# Mutational analysis of a minibinder against thiol peroxidase

The target was thiol peroxidase from Campylobacterales.

Target sequence: MPTFKGTQVKLYGKSLDVGQDAPIITLVANDLSEKTVGGSNGSYQVISVMPSIDTGVCQVQTRVFNEKASKLANTKVYSISVDLPFALGRFCGSDGINDMIVLSDFRDKLFGKIYGLLLQDGPLQGLLTRAVIVVNPEGKIVYQEICDEITNEPDYSKALATIK

Starting minibinder sequence: NNYHRMSPGEQAAYRREAYRILSRIRLRLFEIVDRLGERDPEGAAIAEALIQAAIKMANRAGEVDIPALRRFLAFLRRQ

Here is the predicted structure of the unmutated complex.
């Protein structure tokens, strides 16, 4: 179980395993269109998961992946939170995030439920925990990090090292 | 089904409809697992296995039988 400021918090369901097929989930972009993550789409998928784009650690995580992962060949970078699409749009405009696909799990939280990343208790209940998932072009999970402390940054180098 | 004879646009529409129905099926199955919990562990395990099957079906959405999925969703909503 991860912690928030040192206090244990529960996640809904069970996390996925490295080596399994990444489930296809439909999410909502800032323009209200629907897009999918998971499955095989012929590229690496760097899936950056966070409680909310409106917090400092989430913004750092987003900027780091936008700068480092988006420049990798055959790699798509996704940011997923439960923020409303309108909030995602404001962040993208103000921070110049143009190379990532920024998505919301707000409607039914199906991504959080299937990937086992939805917070069930504590002050962040109903948000997603902090995580990074890398999916290869064949649709397999090759990296998963669920941060032990939600306020800590993930290991960016370790995640990106799985991209060949 | 007639999926392989569809145009690319028709195939995309087919997959989108399959994703939509499978999302509703998966969500309803989570509600059933939550309701059954430790009170009916065998029933909960069956529902969890169905969630895994629905996940696999979504990853192969062109191969699903949409009318059959609609009937199954209607069944699940009565549970």
């Amino acid at each position: 179980m991860p912690t928030f400021k040192g206090t244990q918090v529960k996640l809904y369901g069970k996390s996925l395993d490295v080596g399994q097929d990444a489930p296809i989930i439909t999410l909502v972009a800032n323009d209200l269109s629907e897009k999918t993550v998971g499955g095989s789409n012929g590229s690496y998928q760097v899936i950056s998961v966070m409680p909310s784009i409106d917090t400092g650690v989430c913004q750092v995580q987003t900027r780091v992946f936008n700068e480092k992962a988006s420049k990798l060949a055959n790699t798509k970078v996704y940011s997923i939170s439960v923020d409303l699409p309108f909030a995602l749009g404001r962040f993208c405009g103000s921070d110049g995030i143009n190379d990532m696909i920024v998505l919301s799990d707000f409607r039914d939280k199906l991504f959080g439920k299937i990937y086992g990343l939805l917070l069930q208790d504590g002050p962040l209940q109903g948000l997603l925990t902090r995580a990074v998932i890398v999916v290869n072009p064949e649709g397999k999970i090759v990296y998963q990090e669920i941060c032990d402390e939600i306020t800590n940054e993930p290991d960016y180098s370790k995640a990106l090292a799985t991209i060949k | 089904n007639n999926y392989h004879r569809m145009s690319p646009g028709e195939q995309a529409a087919y997959r989108r409809e399959a994703y939509r129905i499978l999302s509703r099926i998966r969500l309803r199955l989570f509600e059933i697992v939550d309701r059954l919990g430790e009170r009916d562990p065998e029933g909960a395990a069956i529902a969890e296995a169905l969630i895994q099957a629905a996940i696999k079906m979504a990853n192969r959405a062109g191969e699903v039988d949409i009318p059959a999925l609609r009937r199954f969703l209607a069944f699940l909503r009565r549970q």

All structures and binding outcomes described here came from computation, not from experimental measurement.

## A18V

The A18V mutant was far inferior to the starting design by the score. Ala18, in the binder's first helix, had no stable contact with the target, yet with valine no reliable complex was predicted. The contacts did not explain this, although β-branched valine generally suits a helix less well than alanine.

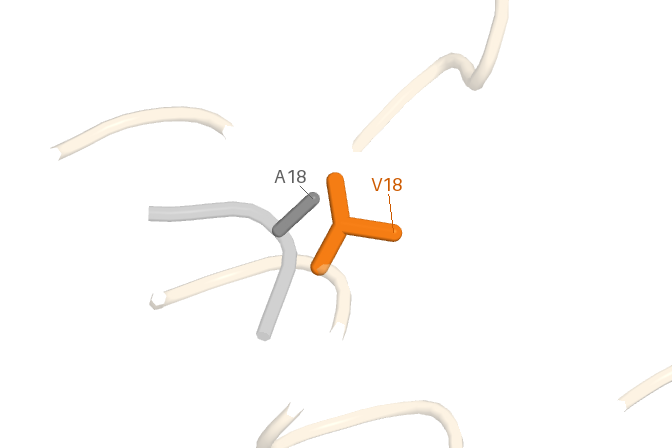
Close-up of A18V, with the old side chain gray and the new one orange; target residues, blue in close-ups, are too distant to be drawn here. Here and below, any dashes link polar atoms that lie close in one sampled model; some don't hold up in repeat predictions, and the text doesn't count them.

## R24P and E38D

Together, R24P and E38D were predicted to be helpful, and both were carried into the running best. Neither binder position, 24 in the first helix or 38 in a loop, engaged the target consistently before or after mutation. The gain therefore had no evident source at the interface and could not be assigned to either mutation.

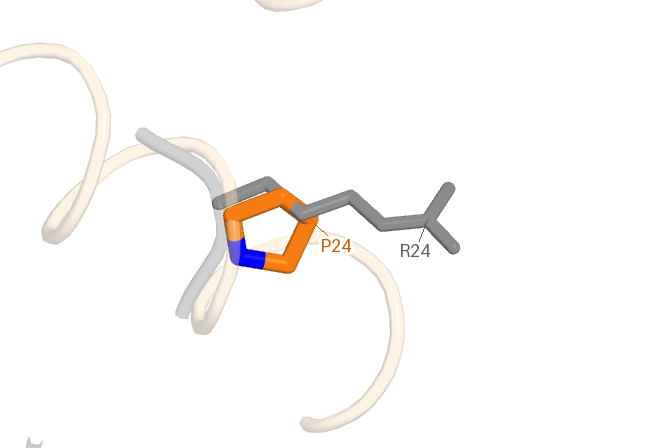
Close-up of R24P, with no target residue near enough to be drawn.

## N59Q

N59Q was predicted to be very harmful and was discarded. Asn59, in the binder's second helix, hydrogen-bonded to the backbone of target Ala22 and Ile24 and lay against Pro23 and Ile24. Glutamine kept the hydrogen bonds but lost the Pro23 contact. Binder Arg26 and Asp34 also lost their packing against target Leu110 and Tyr12, respectively, suggesting that accommodating the extra methylene group shifted the wider interface.

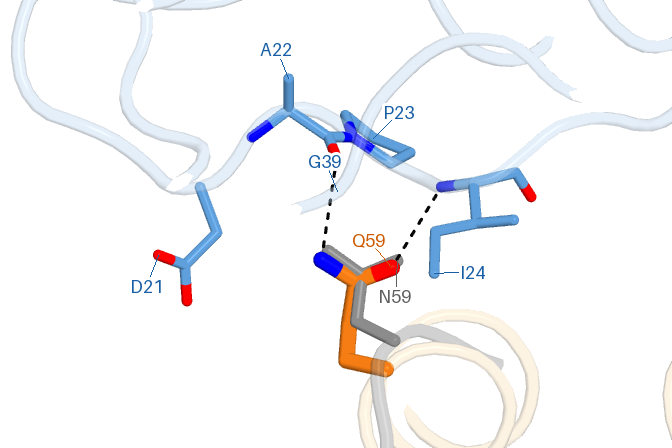
N59Q beside target Asp21, Ala22, Pro23, Ile24 and Gly39.

## Y19F

By the score, Y19F was inferior to the running best. Tyrosine and phenylalanine at this first-helix position both rested against target Ile24 and Thr36, so the contacts left the difference unexplained. The hydroxyl group may have suited the partly polar surroundings, and the binder kept Tyr19.

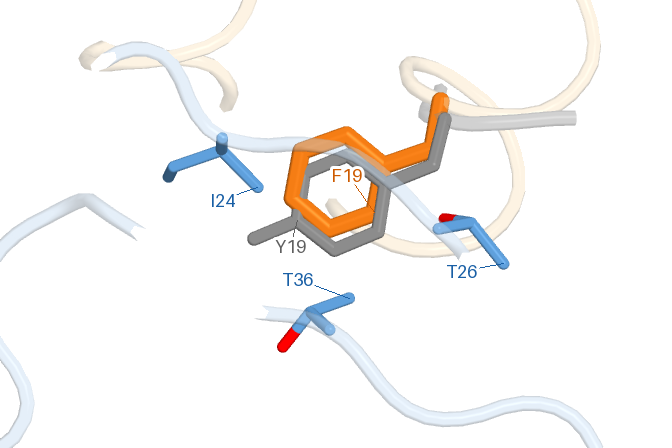
Y19F with target Ile24, Thr26 and Thr36.

## I55L and N59A

Combining I55L with N59A gave a mutant far inferior by the score, with no dependable binding mode. In the running best, Ile55 of the binder's second helix made hydrophobic contact with target Pro23 and Ile114, while Asn59 held the target backbone. Alanine could not supply those side-chain hydrogen bonds, and the different branching of leucine may have spoiled the fit, but their effects could not be separated.

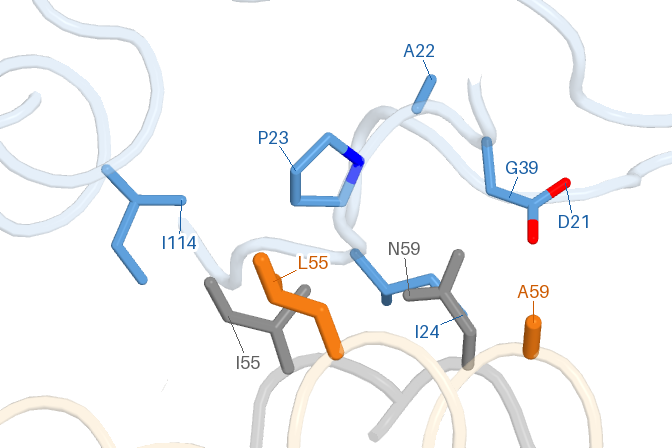
N59A and I55L near target Asp21, Ala22, Pro23, Ile24 and Ile114.

## F30L and I55L

The pairing of F30L and I55L was predicted to be strongly harmful. Phe30, in the binder's first helix, had lain against target Tyr12, Leu110, Lys113 and Ile114, sharing the last with binder Ile55. The mutant could not be placed on the target with confidence. Both mutations preserved hydrophobicity, which pointed to a problem of shape at one site or both.

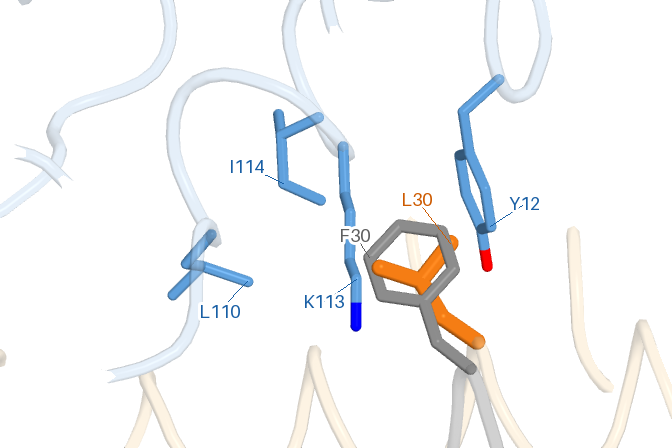
F30L among target Tyr12, Leu110, Lys113 and Ile114.

## R26V and L27R

With R26V and L27R, the binder scored far below the running best, and its bound position became uncertain. In the first helix, Arg26 had hydrogen-bonded to the backbone of target Ile24 and lain along Leu110 and Ile114, while binder Leu27 met target Asp108 and Leu110. Valine lacked the reach and donor groups of arginine, and Arg27 put a charge where a hydrophobic contact had been. Either could have contributed, and the nearby acidic Asp108 was evidently no rescue.

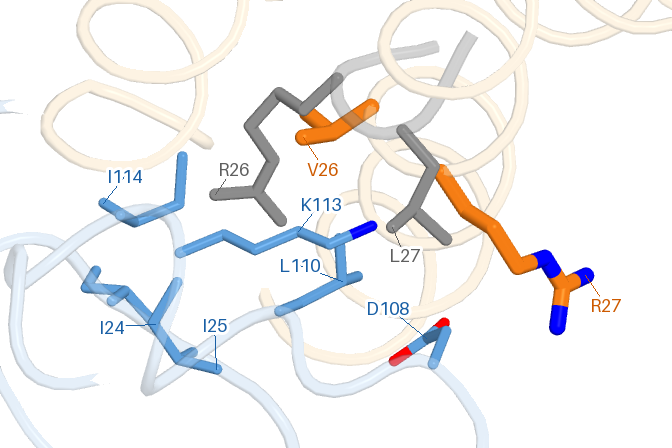
R26V and L27R with target Ile24, Ile25, Asp108, Leu110, Lys113 and Ile114.

## F30E

F30E was far inferior by the score and yielded no convincing complex. Binder Phe30 had covered a largely nonpolar target patch formed by Tyr12, Leu110, Lys113 and Ile114. Burying a carboxylate there probably cost more than any attraction to the lysine could repay.

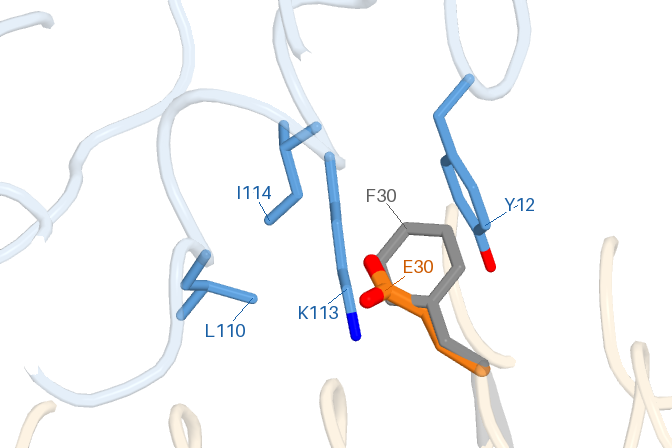
The F30E mutant laid onto the earlier design's pose, with target Tyr12, Leu110, Lys113 and Ile114.

## N59E

The prediction for N59E was one of severe harm, and no binding mode was established. The amide of binder Asn59 could both donate and accept hydrogen bonds at the target backbone of Ala22 and Ile24. Charged glutamate could only accept them through its side chain, was as long as the unfavorable glutamine, and may also have been repelled by target Asp21.

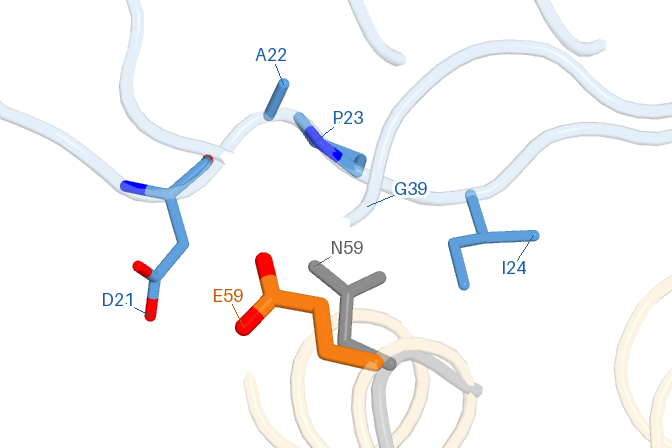
The N59E mutant laid onto the earlier design's pose, near target Asp21, Ala22, Pro23 and Ile24.

## L27F and F30H

The mutant carrying L27F and F30H proved far inferior by the score. It was modelled in a different arrangement, where binder Phe27 had no persistent partner and His30 touched target Val60 and Glu153, hydrogen-bonding to the latter. This new bond apparently did not make up for leaving the hydrophobic patch around target Leu110. Which mutation caused the move was unresolved.

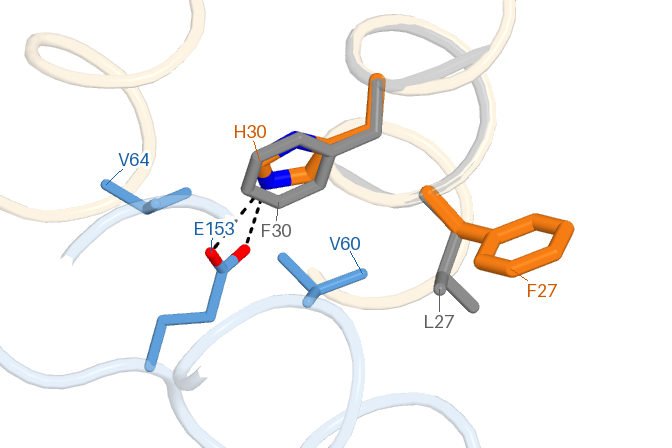
F30H and L27F with the old binder laid onto the new pose, beside target Val60, Val64 and Glu153.

## F30W

F30W was predicted to be highly harmful, leaving the binder without a well-defined place on the target. Tryptophan preserved aromatic character, so that property alone was insufficient. Its larger indole ring probably did not fit the space bounded by target Tyr12, Leu110, Lys113 and Ile114.

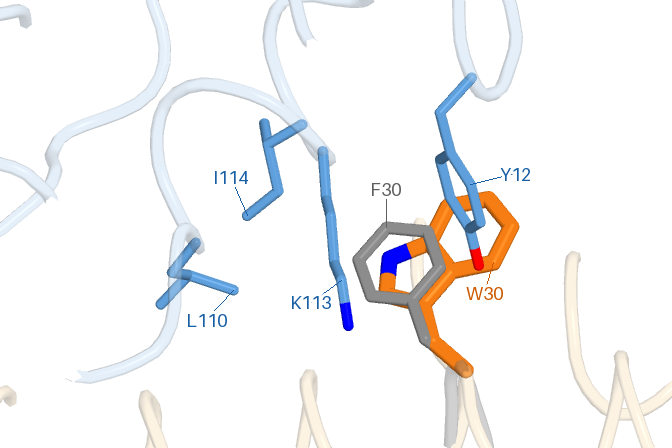
The F30W mutant superposed on the earlier design's pose, with target Tyr12, Leu110, Lys113 and Ile114.

## R26Y and N59R

R26Y with N59R was inferior by the score, so the running best still carried only R24P and E38D. Binder Tyr26 retained the contacts with target Leu110 and Ile114 but not the hydrogen bond to Ile24. Binder Arg59 gave up target Ala22, Pro23 and Ile24 for a salt bridge with Asp21. The ion pair may have offered partial compensation, but it did not appear to replace the backbone hydrogen bonds lost at both positions.

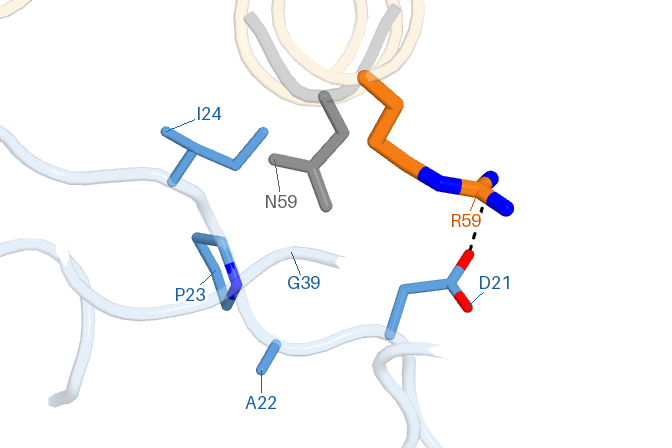
N59R alongside target Asp21, Ala22, Pro23, Ile24 and Gly39.

## V33R

V33R was predicted to be helpful and joined the running best. Val33, in the binder's first helix, had made no lasting contact, whereas arginine formed a hydrogen bond with target Tyr12, already a partner of binder Asp34. The longer side chain probably helped by reaching a polar group beside the hydrophobic patch.

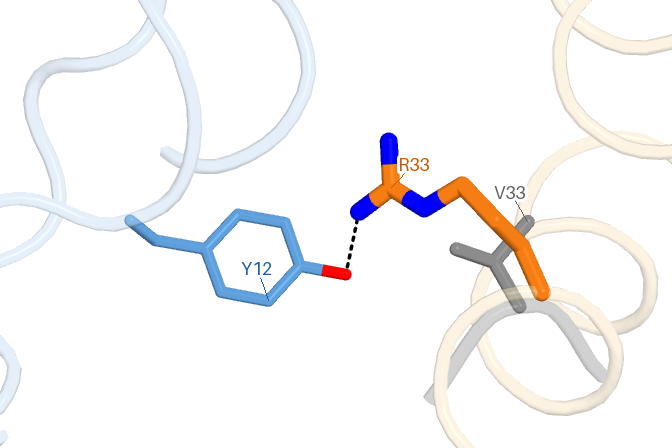
V33R next to target Tyr12.

## A58V

Against the updated running best, A58V was far inferior by the score. Ala58, in the binder's second helix, only grazed target Ile24. Valine made fuller contact, but binder Arg26 lost its hydrogen bond to the backbone of that same residue. The added bulk seemed to have displaced an interaction worth more than the packing it gained.

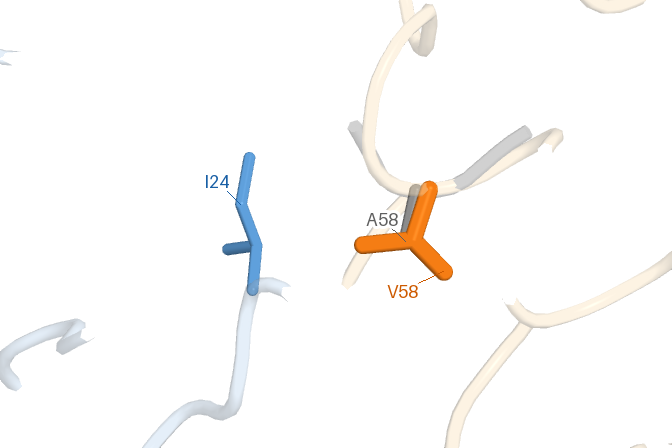
A58V next to target Ile24.

## F30L

On its own, F30L was superior by the score and was retained. Leucine contacted target Tyr12, Lys113 and Ile114, just as binder Phe30 did in the running best, while binder Arg26 lost its contact with Ile114. No new contact explained the gain, although the smaller hydrophobic side chain may have fitted more easily. The result cast suspicion on I55L in the earlier pairing, without settling the matter, because that mutant also lacked Arg33.

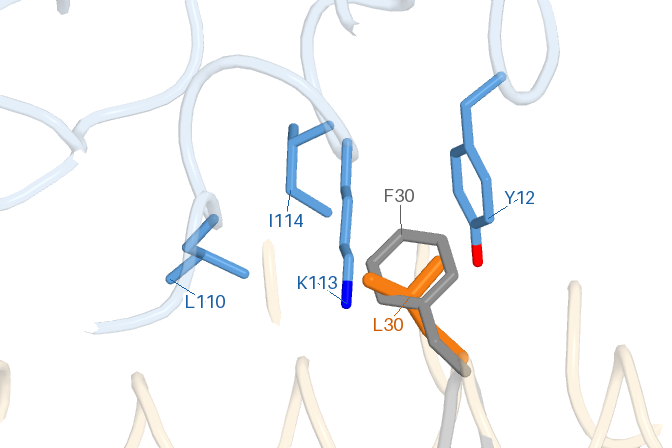
F30L with target Tyr12, Leu110, Lys113 and Ile114.

## The design with R24P, F30L, V33R and E38D

The overall best design combined R24P, F30L, V33R and E38D. It was far superior to the starting design by the score, and its interface was predicted with confidence.

Final sequence: NNYHRMSPGEQAAYRREAYRILSPIRLRLLEIRDRLGDRDPEGAAIAEALIQAAIKMANRAGEVDIPALRRFLAFLRRQ

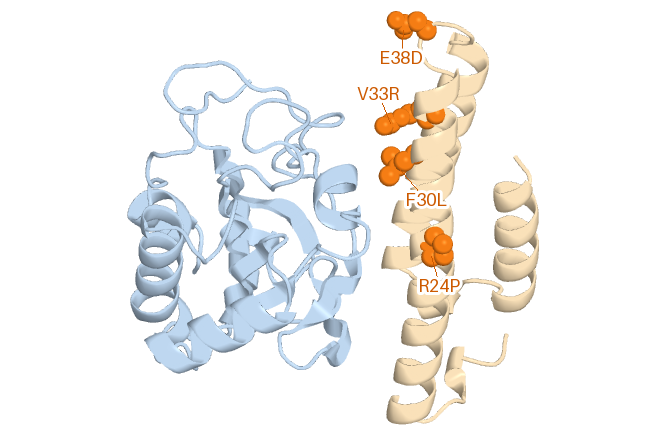
The whole final complex, with the target pale blue, the binder pale orange and the side chains that differ from the start as orange spheres.

The predictions favored a binder that hydrogen-bonded to the backbone of the target loop at Ala22 and Ile24, using arginine at position 26 and the short amide of asparagine at 59, with a small alanine beside it at 58. Hydrophobic contacts came from binder Leu27, Leu30 and Ile55, which together covered target Pro23, Leu110 and Ile114. Position 30 was best served by a nonpolar side chain of moderate size, with leucine ahead of phenylalanine in the final background. On either side, tyrosine was preferred to phenylalanine at binder position 19, and the polar Arg33 and Asp34 engaged target Tyr12.

The predictions disfavored glutamate or tryptophan at binder position 30, glutamine or glutamate at 59, and valine at 18 or 58. Replacements at 26, 27 and 55 also fared poorly, although they were tested only in pairs. Overall, the models favored adding a contact from an unused position while preserving the hydrogen bonds to the target backbone, and disfavored trading those bonds for extra packing or a salt bridge.